# Reading a minibinder's interface with chloroplast 30S ribosomal protein 3

The starting design is a 78-residue helical minibinder that rests its first and third helices against chloroplastic 30S ribosomal protein 3 from Euglenaceae.

Starting design: MTEEQRRALEALRQMLEFLAKDPDKDEETEEELDEVEELLESIVENGYDPEFADKAMEILARLGRRRRAEKAAESFSQ

Target: METNFIILRFLWLEKSIAVSLDYSVENNSFPLTEYYFWPQSDAWDDIRIFLENSTWITQSESIYLLNTLTEVINYWQDKNEHDLKNLENAIKLFTRVRFVNS

Predicted structure:
């Protein structure tokens, strides 16, 4: 039970990056949200609103998750292509999140 | 009930509410969500039971992952 945590999950796509939150426990996880797609929508703000409305999630967790989300979105947006190689590099860099194909 | 168990129960309840609001869910999904609701109610009434919590987690994880994958696939096909 001490291994229960909230983690960001991403879809690495050519024209967008999608994000959701998962609740992770041992060998299982379940989604807390749908996928929110950046930049077609303001996925950062969508996640922020969910976190603010979830009173069981601490402010420290929320800040950590939002900062991580910012880092991943910026990384994705800075790439010219969103191919498998860039996804593999993102997976290696952001070991504290999950990518769908990871 | 520990703080971690209470947080797990809150997470499960929130996901149950999320899936229950889906207007497109089929009858089998509704039956499984009813089962989850009964499991969670039993935990509230009788105390934290790890088997009930694990079963609720398993059902919600499967239903939640399936719905999220279906929604993502619809986005890719458009």
């Amino acid at each position: 039970m001490e291994t229960n945590f909230i983690i960001l999950r991403f879809l690495w796509l050519e024209k967008s990056i999608a994000v959701s939150l998962d609740y992770s426990v041992e060998n299982n996880s379940f989604p807390l949200t749908e996928y929110y797609f950046w930049p077609q929508s303001d996925a950062w703000d969508d996640i922020r609103i969910f976190l603010e409305n979830s009173t069981w999630i601490t402010q420290s967790e929320s800040i950590y998750l939002l900062n991580t989300l910012t880092e991943v979105i910026n990384y994705w947006q800075d790439k010219n292509e969103h191919d498998l190689k860039n996804l593999e590099n993102a997976i290696k860099l952001f070991t504290r999140v999950r990518f769908v194909n990871s | 009930m520990t703080e971690e168990q209470r947080r797990a129960l809150e997470a499960l309840r929130q996901m149950l509410e999320f899936l229950a609001k889906d207007p497109d869910k089929d009858e089998e999904t509704e039956e499984e969500l009813d089962e989850v609701e009964e499991l969670l109610e039993s935990i509230v009434e009788n105390g934290y039971d790890p088997e009930f919590a694990d079963k609720a987690m398993e059902i919600l994880a499967r239903l939640g992952r399936r719905r999220r994958a279906e929604k993502a696939a619809e986005s890719f096909s458009q």

Binder helix 1 lies across the target's Y23, F30 and W56, while helix 3 runs from target V25 and F30 past Y35 to F37 and L13. All structures and binding effects here are computed estimates that only experiments could confirm. Each mutant is made from the running best and compared with it.

## Helix 1 and the target's aromatic patch

Binder M15 lies against target F30, P31 and L32. Does M15→W improve predicted binding to the target?

No, it makes predicted binding worse, and M15 stays. The tryptophan keeps P31 and L32 and reaches T33, but leaves F30, while binder R65 loses its hydrogen bond to the backbone of target S29. A flexible methionine probably follows this surface better than a broad, rigid ring.

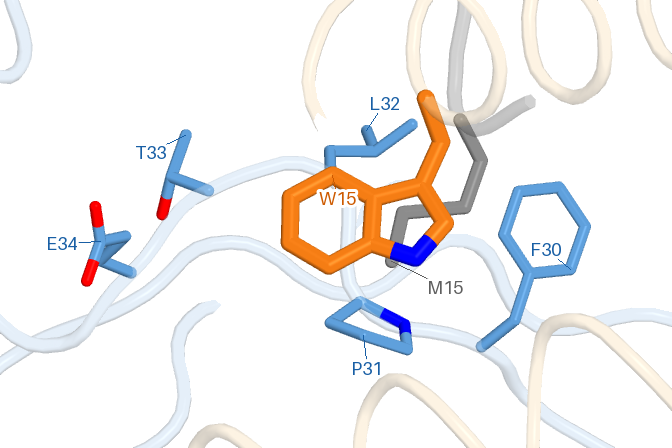
M15→W beside target F30, P31, L32 and T33, with the old side chain gray, the new one orange and target residues blue. In every panel, a dashed line is a polar contact in that particular model; the text follows the consensus of the predictions, so the two can differ.

Binder R7 rests on target W56, hydrogen-bonds to its backbone and forms a salt bridge with target E61. Is R7→K predicted to be an improvement on the running best?

No, it is a large step backward, so R7 is kept. The mutant cannot be placed reliably on the target. Lysine preserves the charge, which suggests that the site needs arginine's reach and its flat guanidinium group, able to stack and donate hydrogen bonds at once.

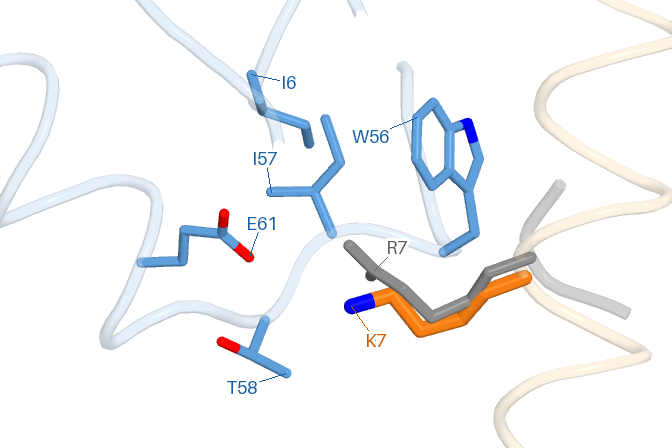
R7→K with target W56, I57, T58 and E61.

Binder F18 only grazes target E34. Does F18→Q improve the modelled complementarity at the interface?

Yes, predicted binding improves greatly, and this mutant becomes the running best. Q18 hydrogen-bonds to the backbone of target L32, and binder K71 now meets E34 in a salt bridge. The likely gain comes from exchanging an underused hydrophobic ring for an amide that can satisfy exposed backbone, perhaps with help from the new charge pair.

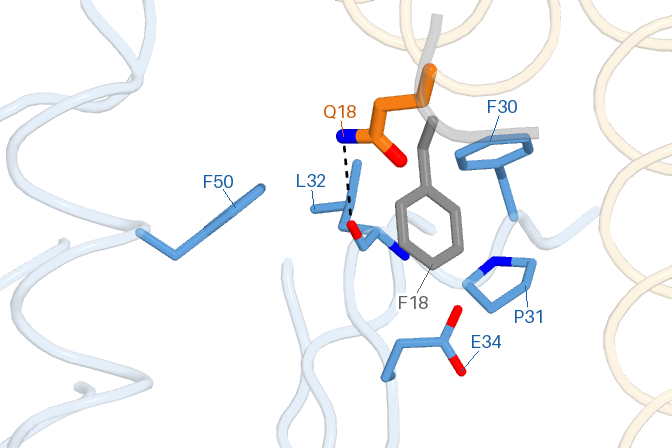
F18→Q among target F30, P31, L32, E34 and F50.

Binder A11 tucks its methyl group against target Y23 and W56. With A11→L, would the result be a stronger or weaker predicted binder?

Much weaker, and alanine remains. No dependable bound arrangement emerges, so the leucine's contacts are unknown. The helix probably sits too close to these aromatic rings to admit a larger side chain.

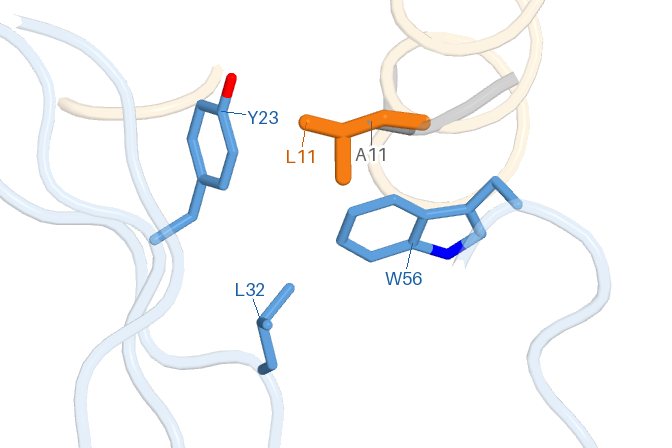
A11→L near target Y23, L32 and W56.

Binder L19 leans on target F30. Does L19→W improve computed binding?

No, it makes computed binding far worse, and L19 is retained. The model finds no convincing way to seat this mutant. Although aromatic rings can pair well, an indole may be too bulky to fit between F30 and the binder's own helices.

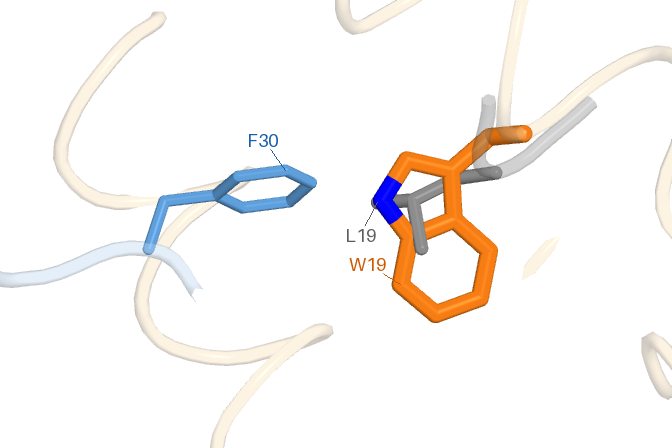
L19→W, overlaid on the earlier design's pose, with target F30.

Back at binder A11, the neighbours are target Y23 and W56. Is the A11→H mutant predicted to improve on the running best?

No, it falls far behind and is dropped. As with leucine, its position on the target is uncertain. Since an aliphatic chain and a polar ring both fare badly, size is the likeliest problem.

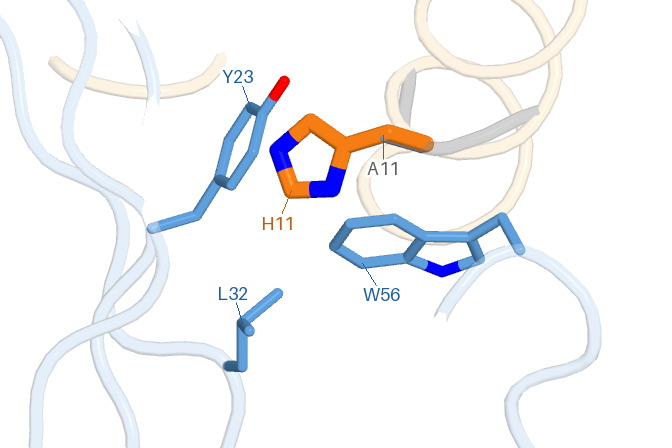
A11→H, superimposed on the earlier design's pose, with target Y23, L32 and W56.

## Polar contacts on helices 3 and 1

On helix 3, binder R68 forms a salt bridge with target D22, hydrogen-bonds to S20 and lies along P31 and Y35, but it also sits near the positive charge of target R9. Does R68→M improve complementarity in the model?

No, predicted binding is essentially unchanged, and R68 stays. Methionine touches target P31, E34 and Y35, shedding both the polar bonds and the nearby like charge, effects that may cancel. Other contacts shift too: binder Q18 moves its hydrogen bond from the backbone of target L32 to that of T33, binder K71 lets go of E34, and binder M57 gains contact with target F30.

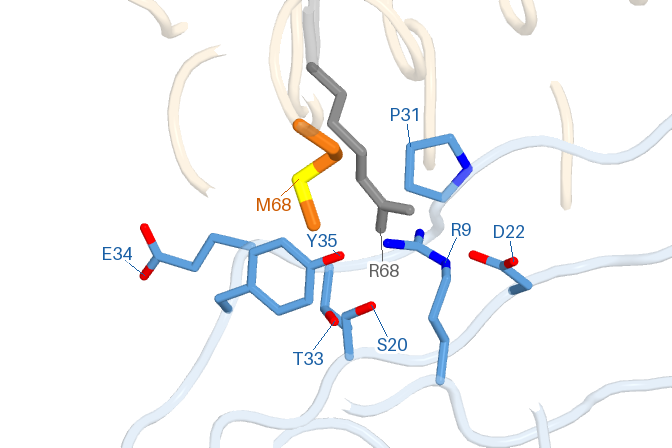
R68→M surrounded by target R9, S20, D22, P31, E34 and Y35.

On helix 1, binder Q14 hydrogen-bonds to target S54 and W56. Would Q14→M be expected to give a stronger or weaker binder?

A far weaker one by prediction, so Q14 is kept. Methionine settles against target L32 and makes neither bond, and binder R7 loses its hydrogen bond to the W56 backbone. Glutamine and methionine are similar in size, so it is probably the amide that holds this stretch of helix in register.

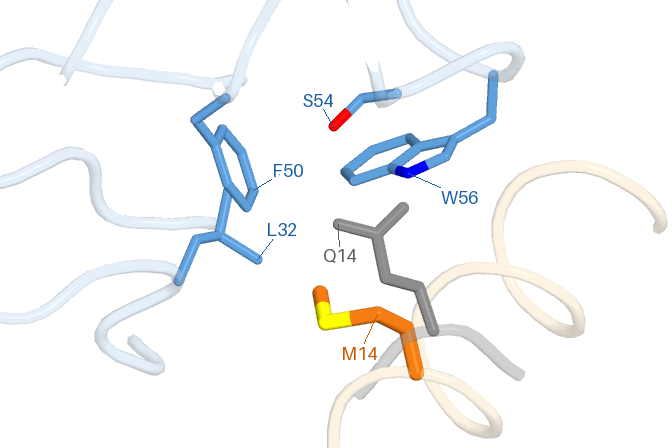
Q14→M with target L32, F50, S54 and W56.

Binder R65, on helix 3, hydrogen-bonds to the backbone of target S29. Does R65→E improve predicted binding?

Yes, and E65 joins Q18 in the running best. The glutamate gives up that bond and rests against target P31. These contacts alone do not explain the gain, though reversing the charge might ease repulsion within this arginine-rich part of the binder.

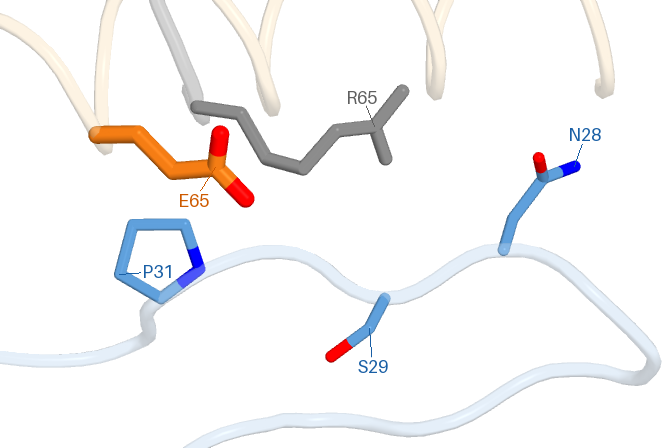
R65→E next to target N28, S29 and P31.

## Helix 2 and the edges of the interface

Binder V44 sits on helix 2 and has no lasting contact with the target. Is V44→I predicted to be an improvement on the running best?

No, the two are roughly equal, and V44 remains. Isoleucine does not engage the target either, which probably explains why the extra carbon matters so little. A hydrogen bond appears between binder E4 and target N4 without evident benefit.

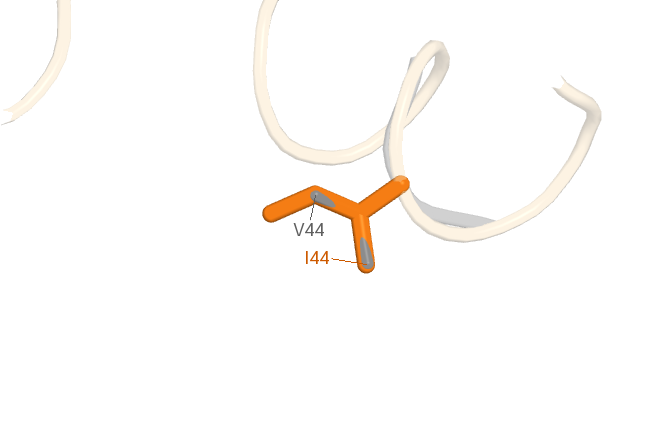
V44→I, with no target residue near enough to be drawn.

Early in helix 1, binder A8 just brushes target N4 and Y23. Does A8→Y improve the computed fit to the target?

Yes, predicted binding improves, and Y8 is carried forward with Q18 and E65. Its ring nestles against target Y23, V25 and F30, and its backbone hydrogen-bonds to Y23. Unlike position 11, this site seems to have spare room, letting a large side chain cover hydrophobic surface that alanine cannot reach.

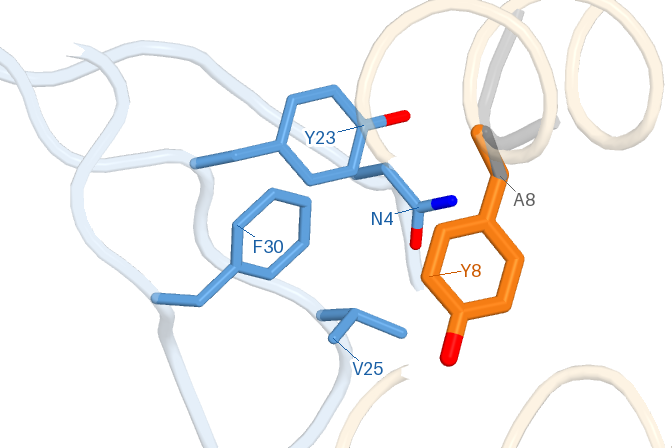
A8→Y among target N4, Y23, V25 and F30.

On helix 3, binder A72 makes only glancing contact with target Y35 and F37. With A72→V, is the predicted binder stronger or weaker?

Weaker, so A72 stays. Valine presses against target L11 and Y35, and binder M15 picks up contact with target L32, yet the added contacts do not pay off. A side chain that branches at its beta carbon suits a helix less well than alanine and may also crowd this spot.

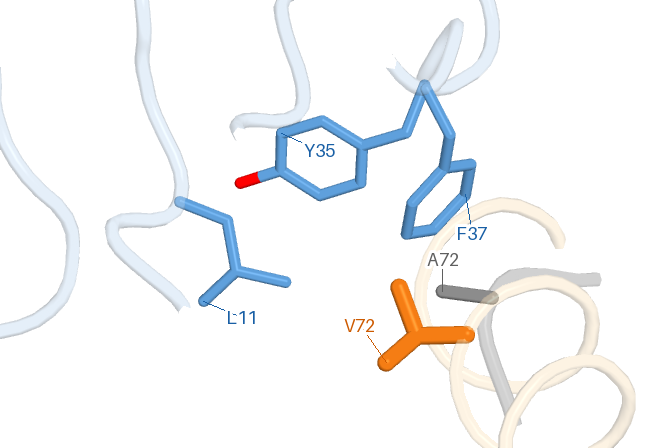
A72→V facing target L11, Y35 and F37.

Near the end of helix 3, binder S75 touches target F37. Does S75→H improve modelled binding?

No, it is roughly neutral, and serine is retained. Histidine meets the same F37 and finds no new partner, suggesting that this edge tolerates a larger residue without rewarding it.

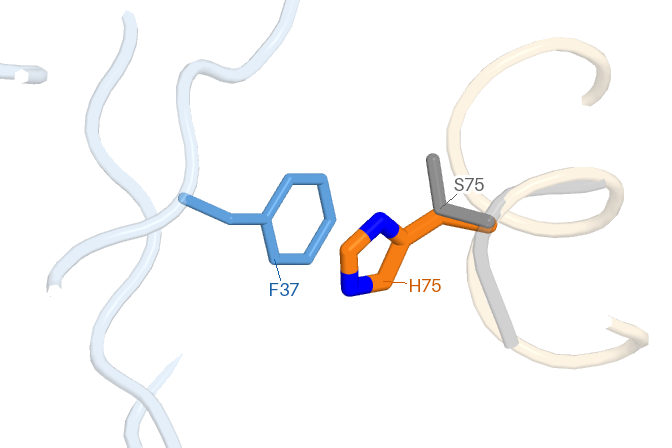
S75→H beside target F37.

At the start of helix 1, binder E4 lies against target N4 and hydrogen-bonds to its backbone. Is E4→Q predicted to improve on the running best?

No, it comes out about level, and E4 stays. Glutamine still rests on N4 and hydrogen-bonds to both target T3 and N4. The negative charge appears dispensable, and bonds at this edge probably gain little over bonds to water.

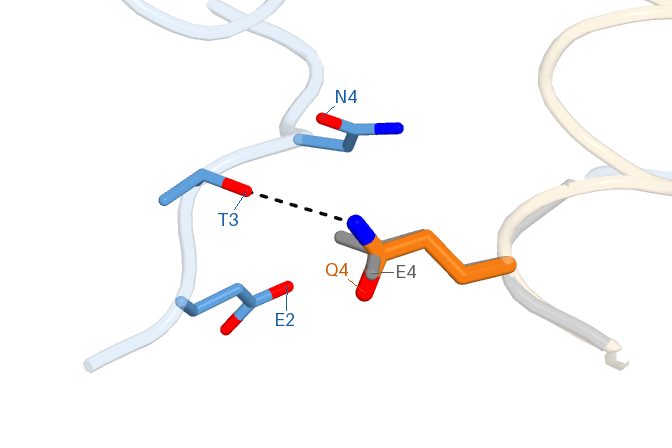
E4→Q alongside target E2, T3 and N4.

## Helix 3 along the target's strands

Binder A72 still sits at the fringe of target Y35 and F37. Does A72→I improve complementarity in the predicted complex?

No, predicted binding worsens, and alanine is kept. Like valine, isoleucine reaches target L11 and Y35 while binder M15 gains target L32. The matching results point to a cost of bulk or beta branching, but cannot separate the two.

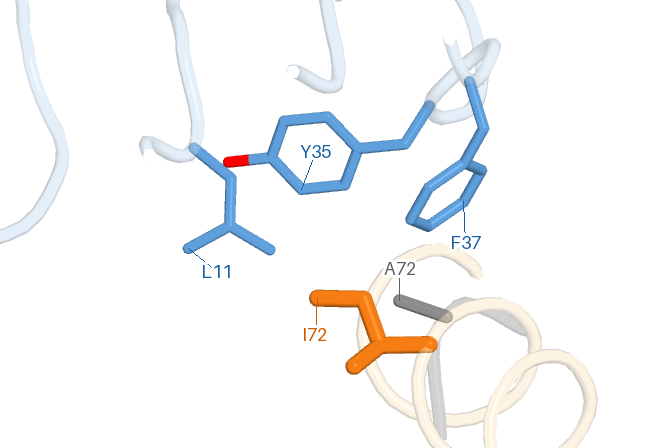
A72→I with target L11, Y35 and F37.

Binder M57 stretches across target V25, N28 and F30. Would M57→S make a stronger or weaker binder in the prediction?

Much weaker, and M57 remains. The mutant has no trustworthy placement on the target. Short, polar serine presumably cannot replace methionine's hydrophobic cover over V25 and F30.

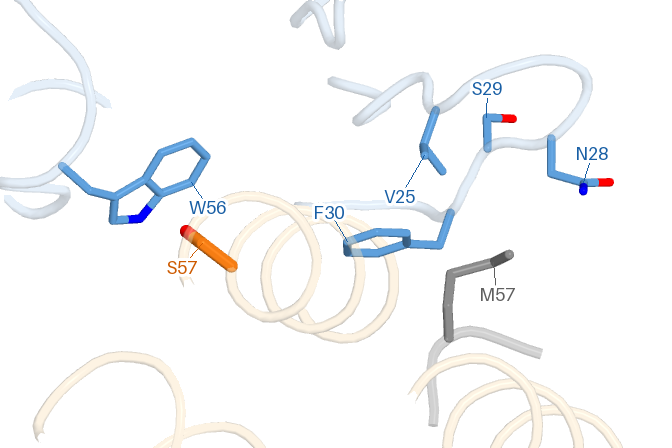
M57→S, overlaid on the earlier design's pose, with target V25, N28, S29 and F30.

## The whole interface

The best design overall carries A8→Y + F18→Q + R65→E. It is predicted to bind far better than the starting design, and its interface is modelled with confidence.

Final design: MTEEQRRYLEALRQMLEQLAKDPDKDEETEEELDEVEELLESIVENGYDPEFADKAMEILARLGERRRAEKAAESFSQ

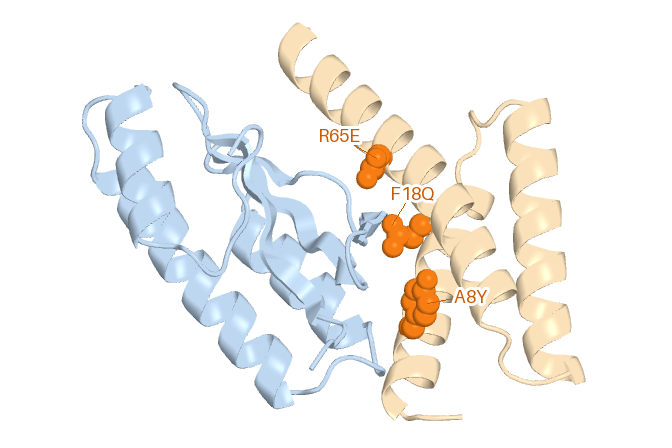
The whole final complex, with the target pale blue, the binder pale orange and the side chains that differ from the start as orange spheres.

What does this target want from a binder? The predictions favor hydrophobic cover around target F30, supplied by binder Y8, A11, L12, M15, M57 and A61. Size has to match the site: a large aromatic at position 8, a small alanine at 11, and flexible methionines at 15 and 57.

Around that patch they favor specific polar groups. Binder R7 engages target W56 and E61, the amide of binder Q14 bonds to target S54 and W56, and that of Q18 reaches the target backbone at L32. Glutamate is preferred to arginine at binder position 65, for reasons that are less clear. Binder positions 4, 44, 68 and 75 each tolerate the one alternative tried.

The predictions argue against enlarging binder A11, putting tryptophan at 15 or 19, or placing a beta-branched residue at 72. They also disfavor shrinking M57 to serine, and even the mild-looking swaps of lysine for R7 or methionine for Q14.